# Comparing antibody Fv variants against RBM26

The target is human RNA-binding protein 26 (RBM26).

Target sequence: TKLELRKVPPELNNISKLNEHFSRFGTLVNLQVAYNGDPEGALIQFATYEEAKKAISSTEAVLNNRFIKVYWHRE

Starting Fv: VH: QVQLQESGAGLVKPSETLSLTCGVAGGSFSNYYWSWIRQPPGKGLEWIGEISHSGSTQYNPSLKSRVTISVDTSKSQFSLKLSSVTAADTAVYYCARGPRYSYTDTGWFDYWGQGTLVTVSS VL: DIQMTQSPSILSASVGDRVTITCRASQSIDSTLAWYQQKPGKAPTLVIYDASSLESGVPSRFSGTESGTEFTLTISSLQPDDFATYYCQQYDLYPTTFGQGTKLEIK

Predicted structure:
């Protein structure tokens, strides 16, 4: 249910911006910026797997930046 | 097969606006990013900017104040306008396709138009 | 912006030679690098993407490698069709940028 972002520009890596993009795919239960000490990283957690799957399957660029990478988070 | 073709005036006067259109044939227009890239004669390549089929853009900061890229999905076309041109804007202008939308590995250009020379006459 | 510096600017070689062309990034870009071949009067064509992946239809004599911020395009046995200008491109950060090019000429 968790997605990991990489290469987010630090000036755009904030809760408000990321919530604006990802909340359209479902209910966010966790949102961490600068994840694991990486100023370009973030963690997005949805309430359900189906919501997370919908988000990662989207072709919409995160924050209008197609170089931002989205991966399934590995526990 | 996908074919890209640039069209527009090859001669533009200084201080005026350079205007080009890229037509895309033989493939899907949706689900790709479309770019303009230029090459001054005898020199290297400079990325100008890109647009998605839904109209979202990104521009090279060096040109951002003068660049507008637009799209007409009903015609499978996208266009470039570069305002206030000078002799430094003389170049071969290419349109190019990025890979299909993906959150990974999406930055290279797999199809290019043949290019069109635009000369800014001083 | 990330600067890409190619070397050499001009490389003279003979058919059958093994040649290498180098591209250095001004900062880490992981593997987000492509190589292009451009012949006079033509558009660039993609040779290598993601530093080492060969584009479909490109001869297997072409290969790409990386070490830190240095990327290398190798042609193992140069053919007449390979004389061209080669560019690298980083796509780690906007704006995507190209190296200044390496012209590969017949000796």
């Amino acid at each position: 249910t968790k997605l990991e972002l990489r290469k987010v520009p630090p000036e755009l890596n904030n809760i408000s911006k990321l919530n604006e993009h990802f909340s359209r795919f479902g209910t966010l239960v966790n949102l961490q910026v600068a994840y694991n000490g990486d100023p370009e990283g973030a963690l997005i957690q949805f309430a359900t797997y189906e919501e997370a799957k919908k988000a990662i399957s989207s072709t919409e660029a995160v924050l209008n930046n197609r170089f931002i990478k989205v991966y399934w988070h590995r526990e | 097969q996908v074919q890209l073709q640039e069209s527009g005036a090859g001669l533009v006067k200084p201080s005026e606006t350079l205007s080009l259109t890229c037509g895309v044939a033989g493939g899907s227009f949706s689900n790709y990013y479309w770019s303009w890239i230029r090459q001054p004669p005898g020199k290297g390549l400079e990325w100008i900017g890109e647009i998605s089929h839904s109209g979202s853009t990104q521009y090279n900061p060096s040109l951002k104040s003068r660049v507008t890229i637009s799209v007409d999905t009903s015609k499978s076309q996208f266009s470039l306008k570069l305002s206030s041109v000078t002799a430094a804007d003389t170049a071969v202008y290419y349109c190019a396709r990025g890979p299909r939308y993906s959150y990974t590995d999406t930055g290279w250009f797999d199809y290019w138009g043949q290019g069109t020379l635009v000369t800014v006459s001083s | 912006d990330i600067q890409m510096t190619q070397s050499p600017s001009i490389l003279s070689a003979s058919v059958g030679d093994r040649v290498t062309i180098t591209c250095r990034a001004s900062q880490s870009i992981d593997s987000t690098l492509a190589w292009y071949q451009q012949k006079p009067g033509k558009a660039p064509t993609l040779v290598i993407y993601d530093a080492s992946s060969l584009e479909s239809g490109v001869p297997s004599r072409f290969s790409g490698t990386e070490s830190g911020t240095e990327f290398t395009l190798t042609i193992s046995s140069l053919q007449p069709d390979d004389f061209a200008t080669y560019y690298c491109q980083q796509y780690d950060l906007y704006p995507t940028t190209f190296g200044q090019g390496t012209k590969l000429e017949i000796k």

All structures and effects below come from computed assessments of a predicted interface, not from measurement.

## The CDR-H3 loop

Round 1 makes H:Y103→H (H: and L: mark the binder's heavy and light chains, each numbered sequentially, while target residues have no prefix). It scores about level with the start. Neither version is placed reliably on the target, so there are no contacts to compare, and the start remains the running best.

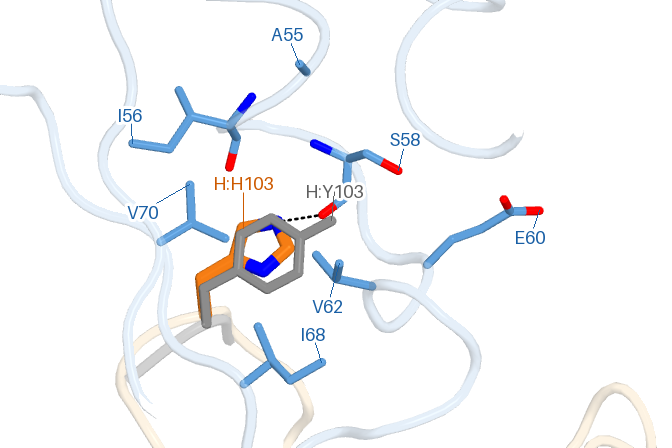
H:Y103→H, with the old side chain in gray, the new one in orange and target residues, including I56, E60 and V70, in blue. The close-ups each come from a single predicted structure, whose polar contacts are dashed; only those that persist from model to model count as bonds in the text.

In round 2, H:R100→F scores far above the start and becomes the running best. The complex now has a well-defined arrangement, with H:F100 lying against target T59, A61 and R66. An arginine here would probably be repelled by R66, whereas a neutral ring can cover the small side chains and rest along R66.

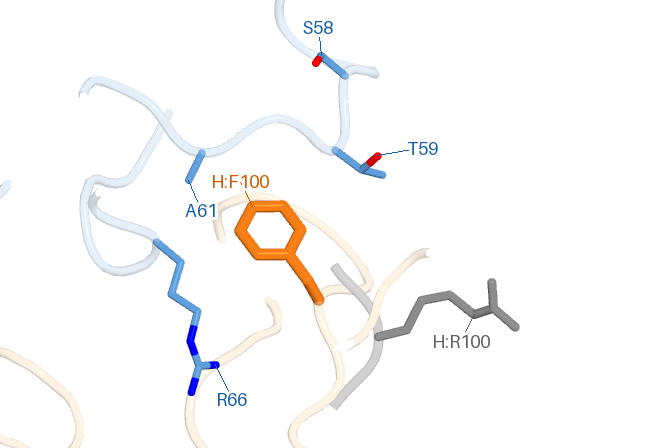
H:R100→F beside target S58, T59, A61 and R66.

## CDR-H2 and CDR-H3 around target R66

Round 3 pairs H:E50→D with H:G98→A and is predicted to be highly damaging. In the running best, H:E50 forms a salt bridge with R66, and H:G98 has no consistent target contact. The variant has no dependable placement. Aspartate may be too short to reach R66, or alanine may crowd the loop base, but the two effects cannot be separated.

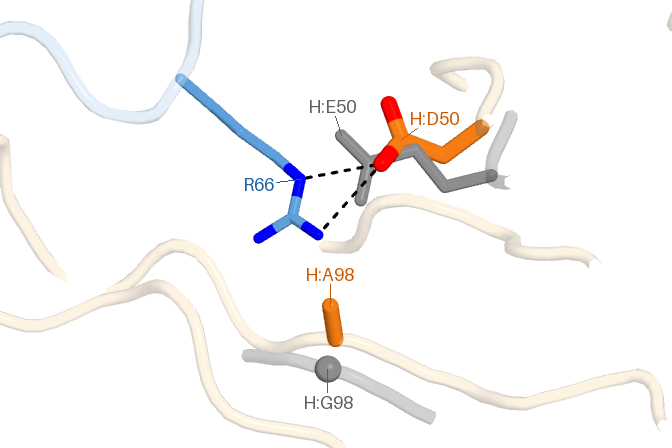
H:E50→D and H:G98→A with target R66.

H:E50→W and H:Y103→Q, in round 4, score far below the running best. Tryptophan cannot make the salt bridge to R66. Glutamine replaces a tyrosine that nestles among I56, S58, E60, A61, V62, K69 and V70 and hydrogen-bonds to the E60 backbone. Either loss could explain why the binder's position becomes uncertain.

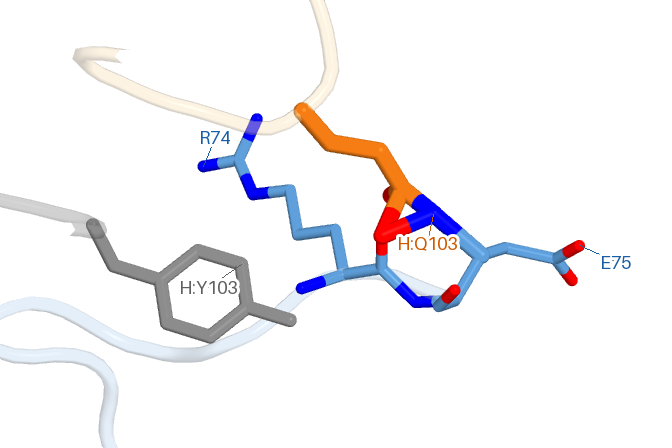
H:Y103→Q with target R74 and E75, the old binder superimposed on the new pose.

Round 5 combines H:Q58→N and H:G98→S, which are predicted to be advantageous and are both carried forward. H:N58 keeps glutamine's hydrogen bond to the N64 backbone. H:S98 adds one to R66, although H:T106 stops resting against that arginine. The new bond is a plausible source of the gain, but neither edit is tested alone.

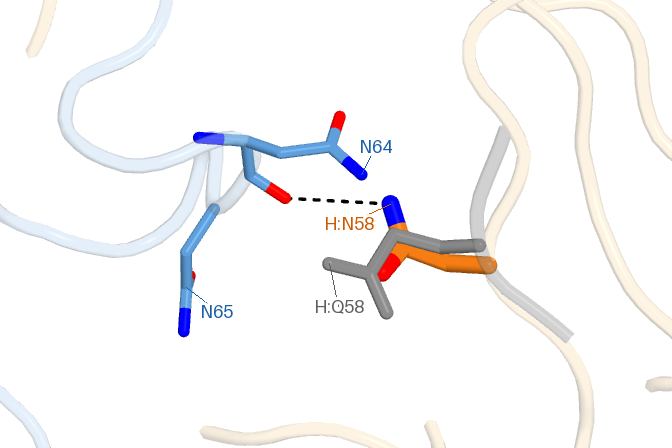
H:Q58→N next to target N64 and N65.

## CDR-L1 and CDR-H3 along the K69 strand

L:T32→K, in round 6, is predicted to be tolerated, with no real change, so the running best keeps threonine. That residue has no stable contact, and lysine only grazes K69, which shares its charge. Elsewhere, L:D30 gains a salt bridge to K7, H:S56 a hydrogen bond to N64, and the L:D92 backbone one to K69. These additions bring no net benefit.

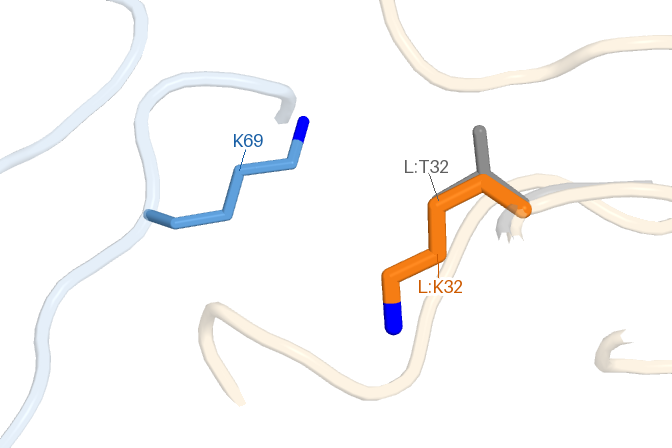
L:T32→K near target K69.

Round 7 tries H:Y103→M, which scores below the running best. Methionine still touches S58, V62 and V70, but gives up the rest of tyrosine's footprint, including hydrogen bonds to the E60 backbone and to target H21. H:T106 regains its contact with R66 without making up the difference. The site appears to prefer a broad ring with a polar tip to a flexible, greasy chain.

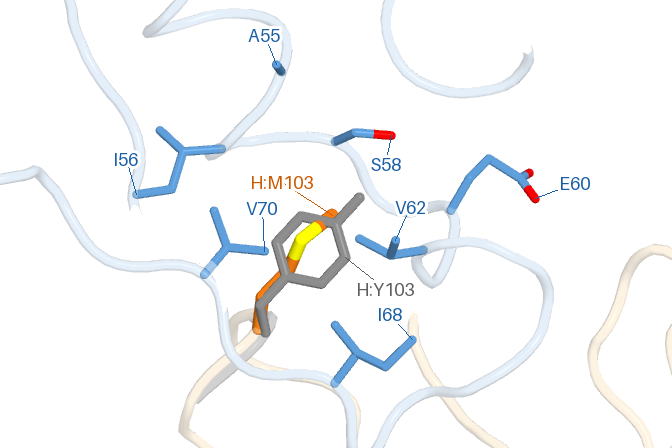
H:Y103→M among target I56, S58, E60, V62 and V70.

With L:T32→F, round 8 scores above the running best and replaces it. Phenylalanine lies against K69, where threonine had no steady contact, and L:D92 gains both a salt bridge and a backbone hydrogen bond to the same lysine. The ring may hold the lysine's hydrocarbon stem in place for the aspartate, something the flexible, positive side chain of round 6 would do poorly.

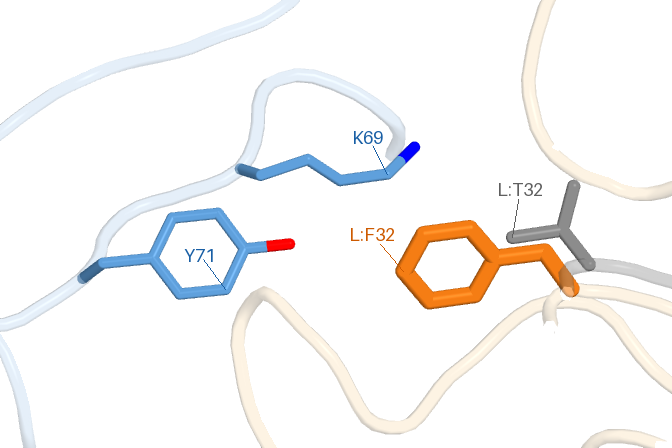
L:T32→F with target K69 and Y71.

Round 9 brings H:Y103→P together with L:T96→F, and the result falls far below the running best. The Fv no longer docks in a reliable way. Proline removes tyrosine's broad packing and its bond to E60, and may distort the loop. L:T96 had no regular contact to lose, though a bulky ring there could add to the harm.

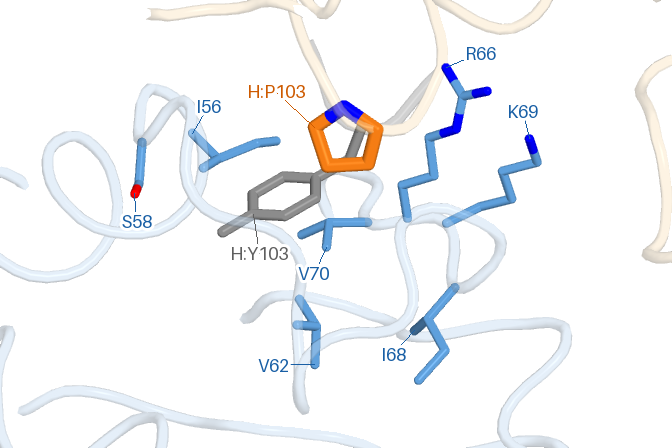
H:Y103→P amid target residues including I56, V62, K69 and V70.

In round 10, H:F100→T plus L:F32→Y is predicted to be severely damaging. The old rings cover T59, A61 and R66 on the heavy side and K69 on the light side, while the variant yields no trustworthy complex. Round 2 makes the loss of H:F100 the likelier cause, but the added hydroxyl at L:32 is not tested separately.

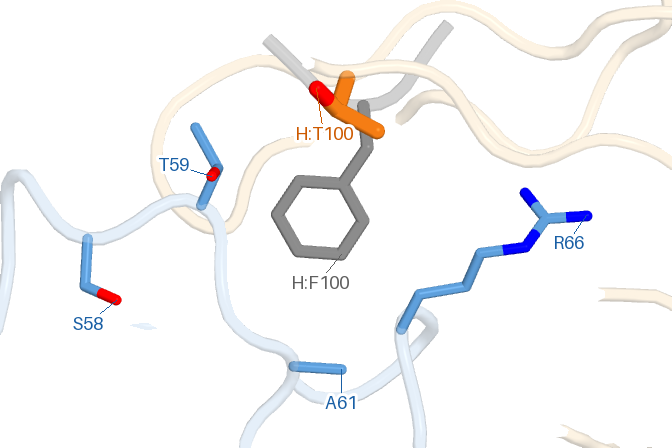
H:F100→T facing target S58, T59, A61 and R66.

## Around the target loop from T59 to F67

Round 11 introduces H:S52→Y and L:T96→L, scores slightly above the running best and takes its place. Neither old residue engages the target consistently. Now H:Y52 hydrogen-bonds to the T59 backbone and L:L96 meets F67. Longer side chains seem to close gaps at both spots, though the small gain cannot be assigned to either.

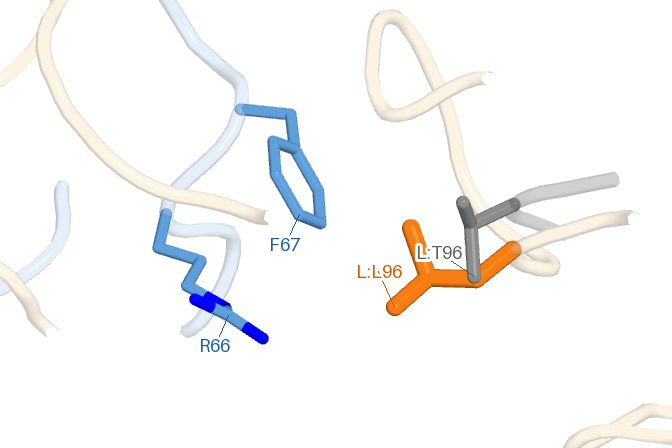
L:T96→L beside target R66 and F67.

H:N58→L is the edit in round 12, and it is predicted to be damaging. Leucine trades the hydrogen bond to the N64 backbone for contact with F67. The H:T57 backbone also loses its bond to N64, and H:N31 lets go of T59. New packing of H:E50 against R66 and H:S56 against N64 does not compensate, suggesting that hydrogen bonding matters more here than added nonpolar surface.

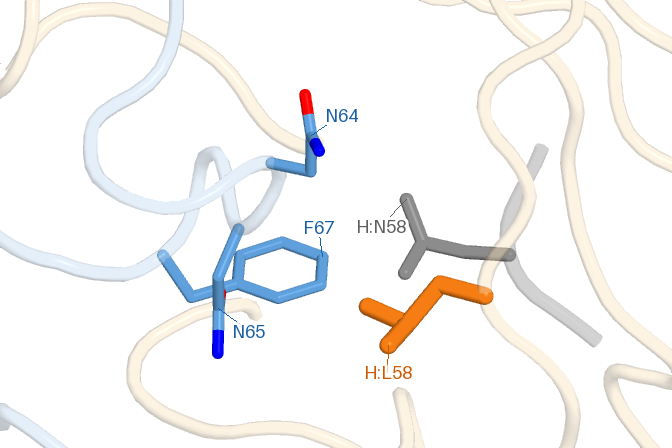
H:N58→L with target N64, N65 and F67.

Round 13 makes H:Y33→E and scores below the running best. Both side chains lie against R66, and glutamate forms no salt bridge despite its complementary charge. Packing is also lost between H:N31 and T59, H:Y103 and K69, and L:L93 and K7. The ring may help seat the whole Fv, but the local contacts alone do not explain the drop.

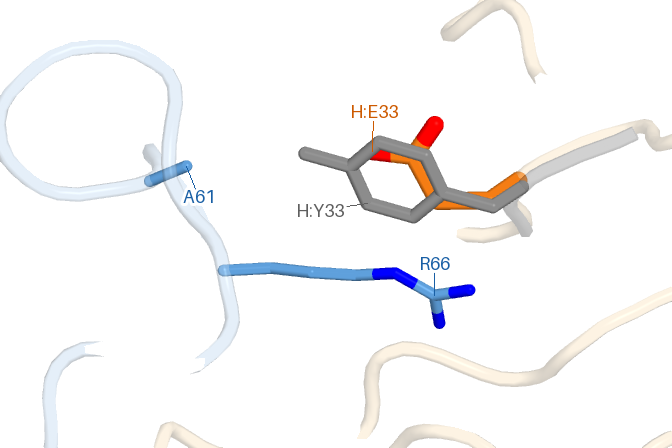
H:Y33→E near target A61 and R66.

For round 14, the edits are H:N58→D and H:T106→K, a pair predicted to be strongly damaging. Aspartate loses the backbone bond and only brushes N64, perhaps because it lacks asparagine's hydrogen-bond donor. Lysine keeps contact with F67, but drops threonine's hydrogen bond and packing with R66 and brings a positive charge close to K69. H:N31 and H:Y52 also disengage from T59, and new bonds from the H:P99 backbone to R66 and from H:Y103 to target H21 do not rescue the design. Either edit, or both, may be responsible.

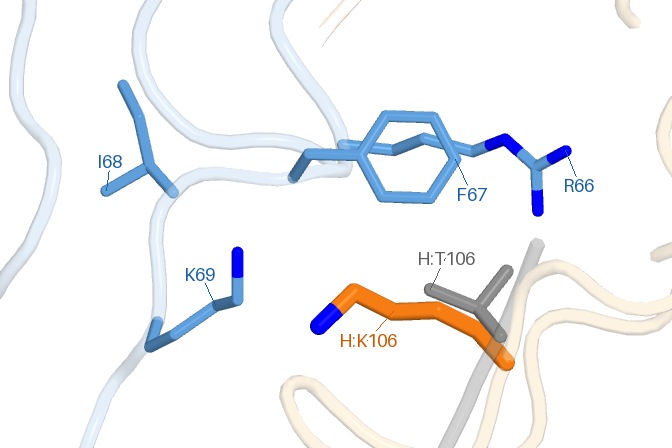
H:T106→K alongside target R66, F67, I68 and K69.

## The whole interface

The best design overall is that of round 11, which scores far above the start and has a confidently predicted interface. It carries H:S52→Y, H:Q58→N, H:G98→S, H:R100→F, L:T32→F and L:T96→L.

Its sequence: VH: QVQLQESGAGLVKPSETLSLTCGVAGGSFSNYYWSWIRQPPGKGLEWIGEIYHSGSTNYNPSLKSRVTISVDTSKSQFSLKLSSVTAADTAVYYCARSPFYSYTDTGWFDYWGQGTLVTVSS VL: DIQMTQSPSILSASVGDRVTITCRASQSIDSFLAWYQQKPGKAPTLVIYDASSLESGVPSRFSGTESGTEFTLTISSLQPDDFATYYCQQYDLYPLTFGQGTKLEIK

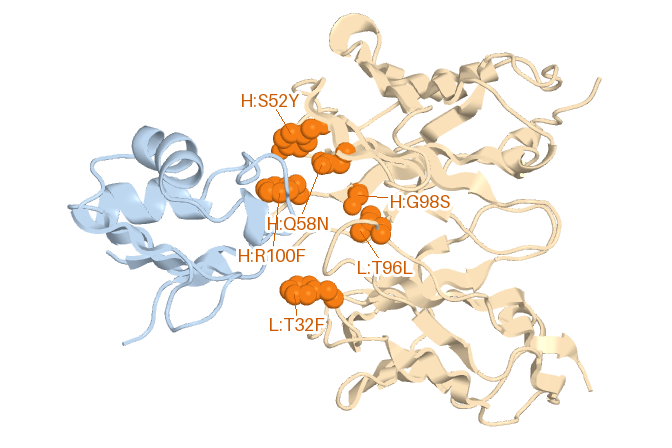
The whole final complex, with the target in pale blue, the binder in pale orange and side chains that differ from the start as orange spheres.

The predictions favor a binder that surrounds target R66 with an acid at H:50, small hydroxyl side chains at H:98 and H:106, and aromatic rings at H:33 and H:100. Phenylalanine at H:100 has the strongest support from a single edit. They also favor tyrosine at H:103 for the patch around I56, V62 and V70, an amide at H:58 for the N64 backbone, and phenylalanine at L:32 working with L:D92 on K69. Tyrosine at H:52 for T59 and leucine at L:96 for F67 are modestly favored as a pair.

By the same predictions, avoid arginine at H:100, methionine at H:103, leucine at H:58 and glutamate at H:33. Replacing H:E50 or putting a positive charge at H:106 also looks risky, although that evidence comes only from paired edits.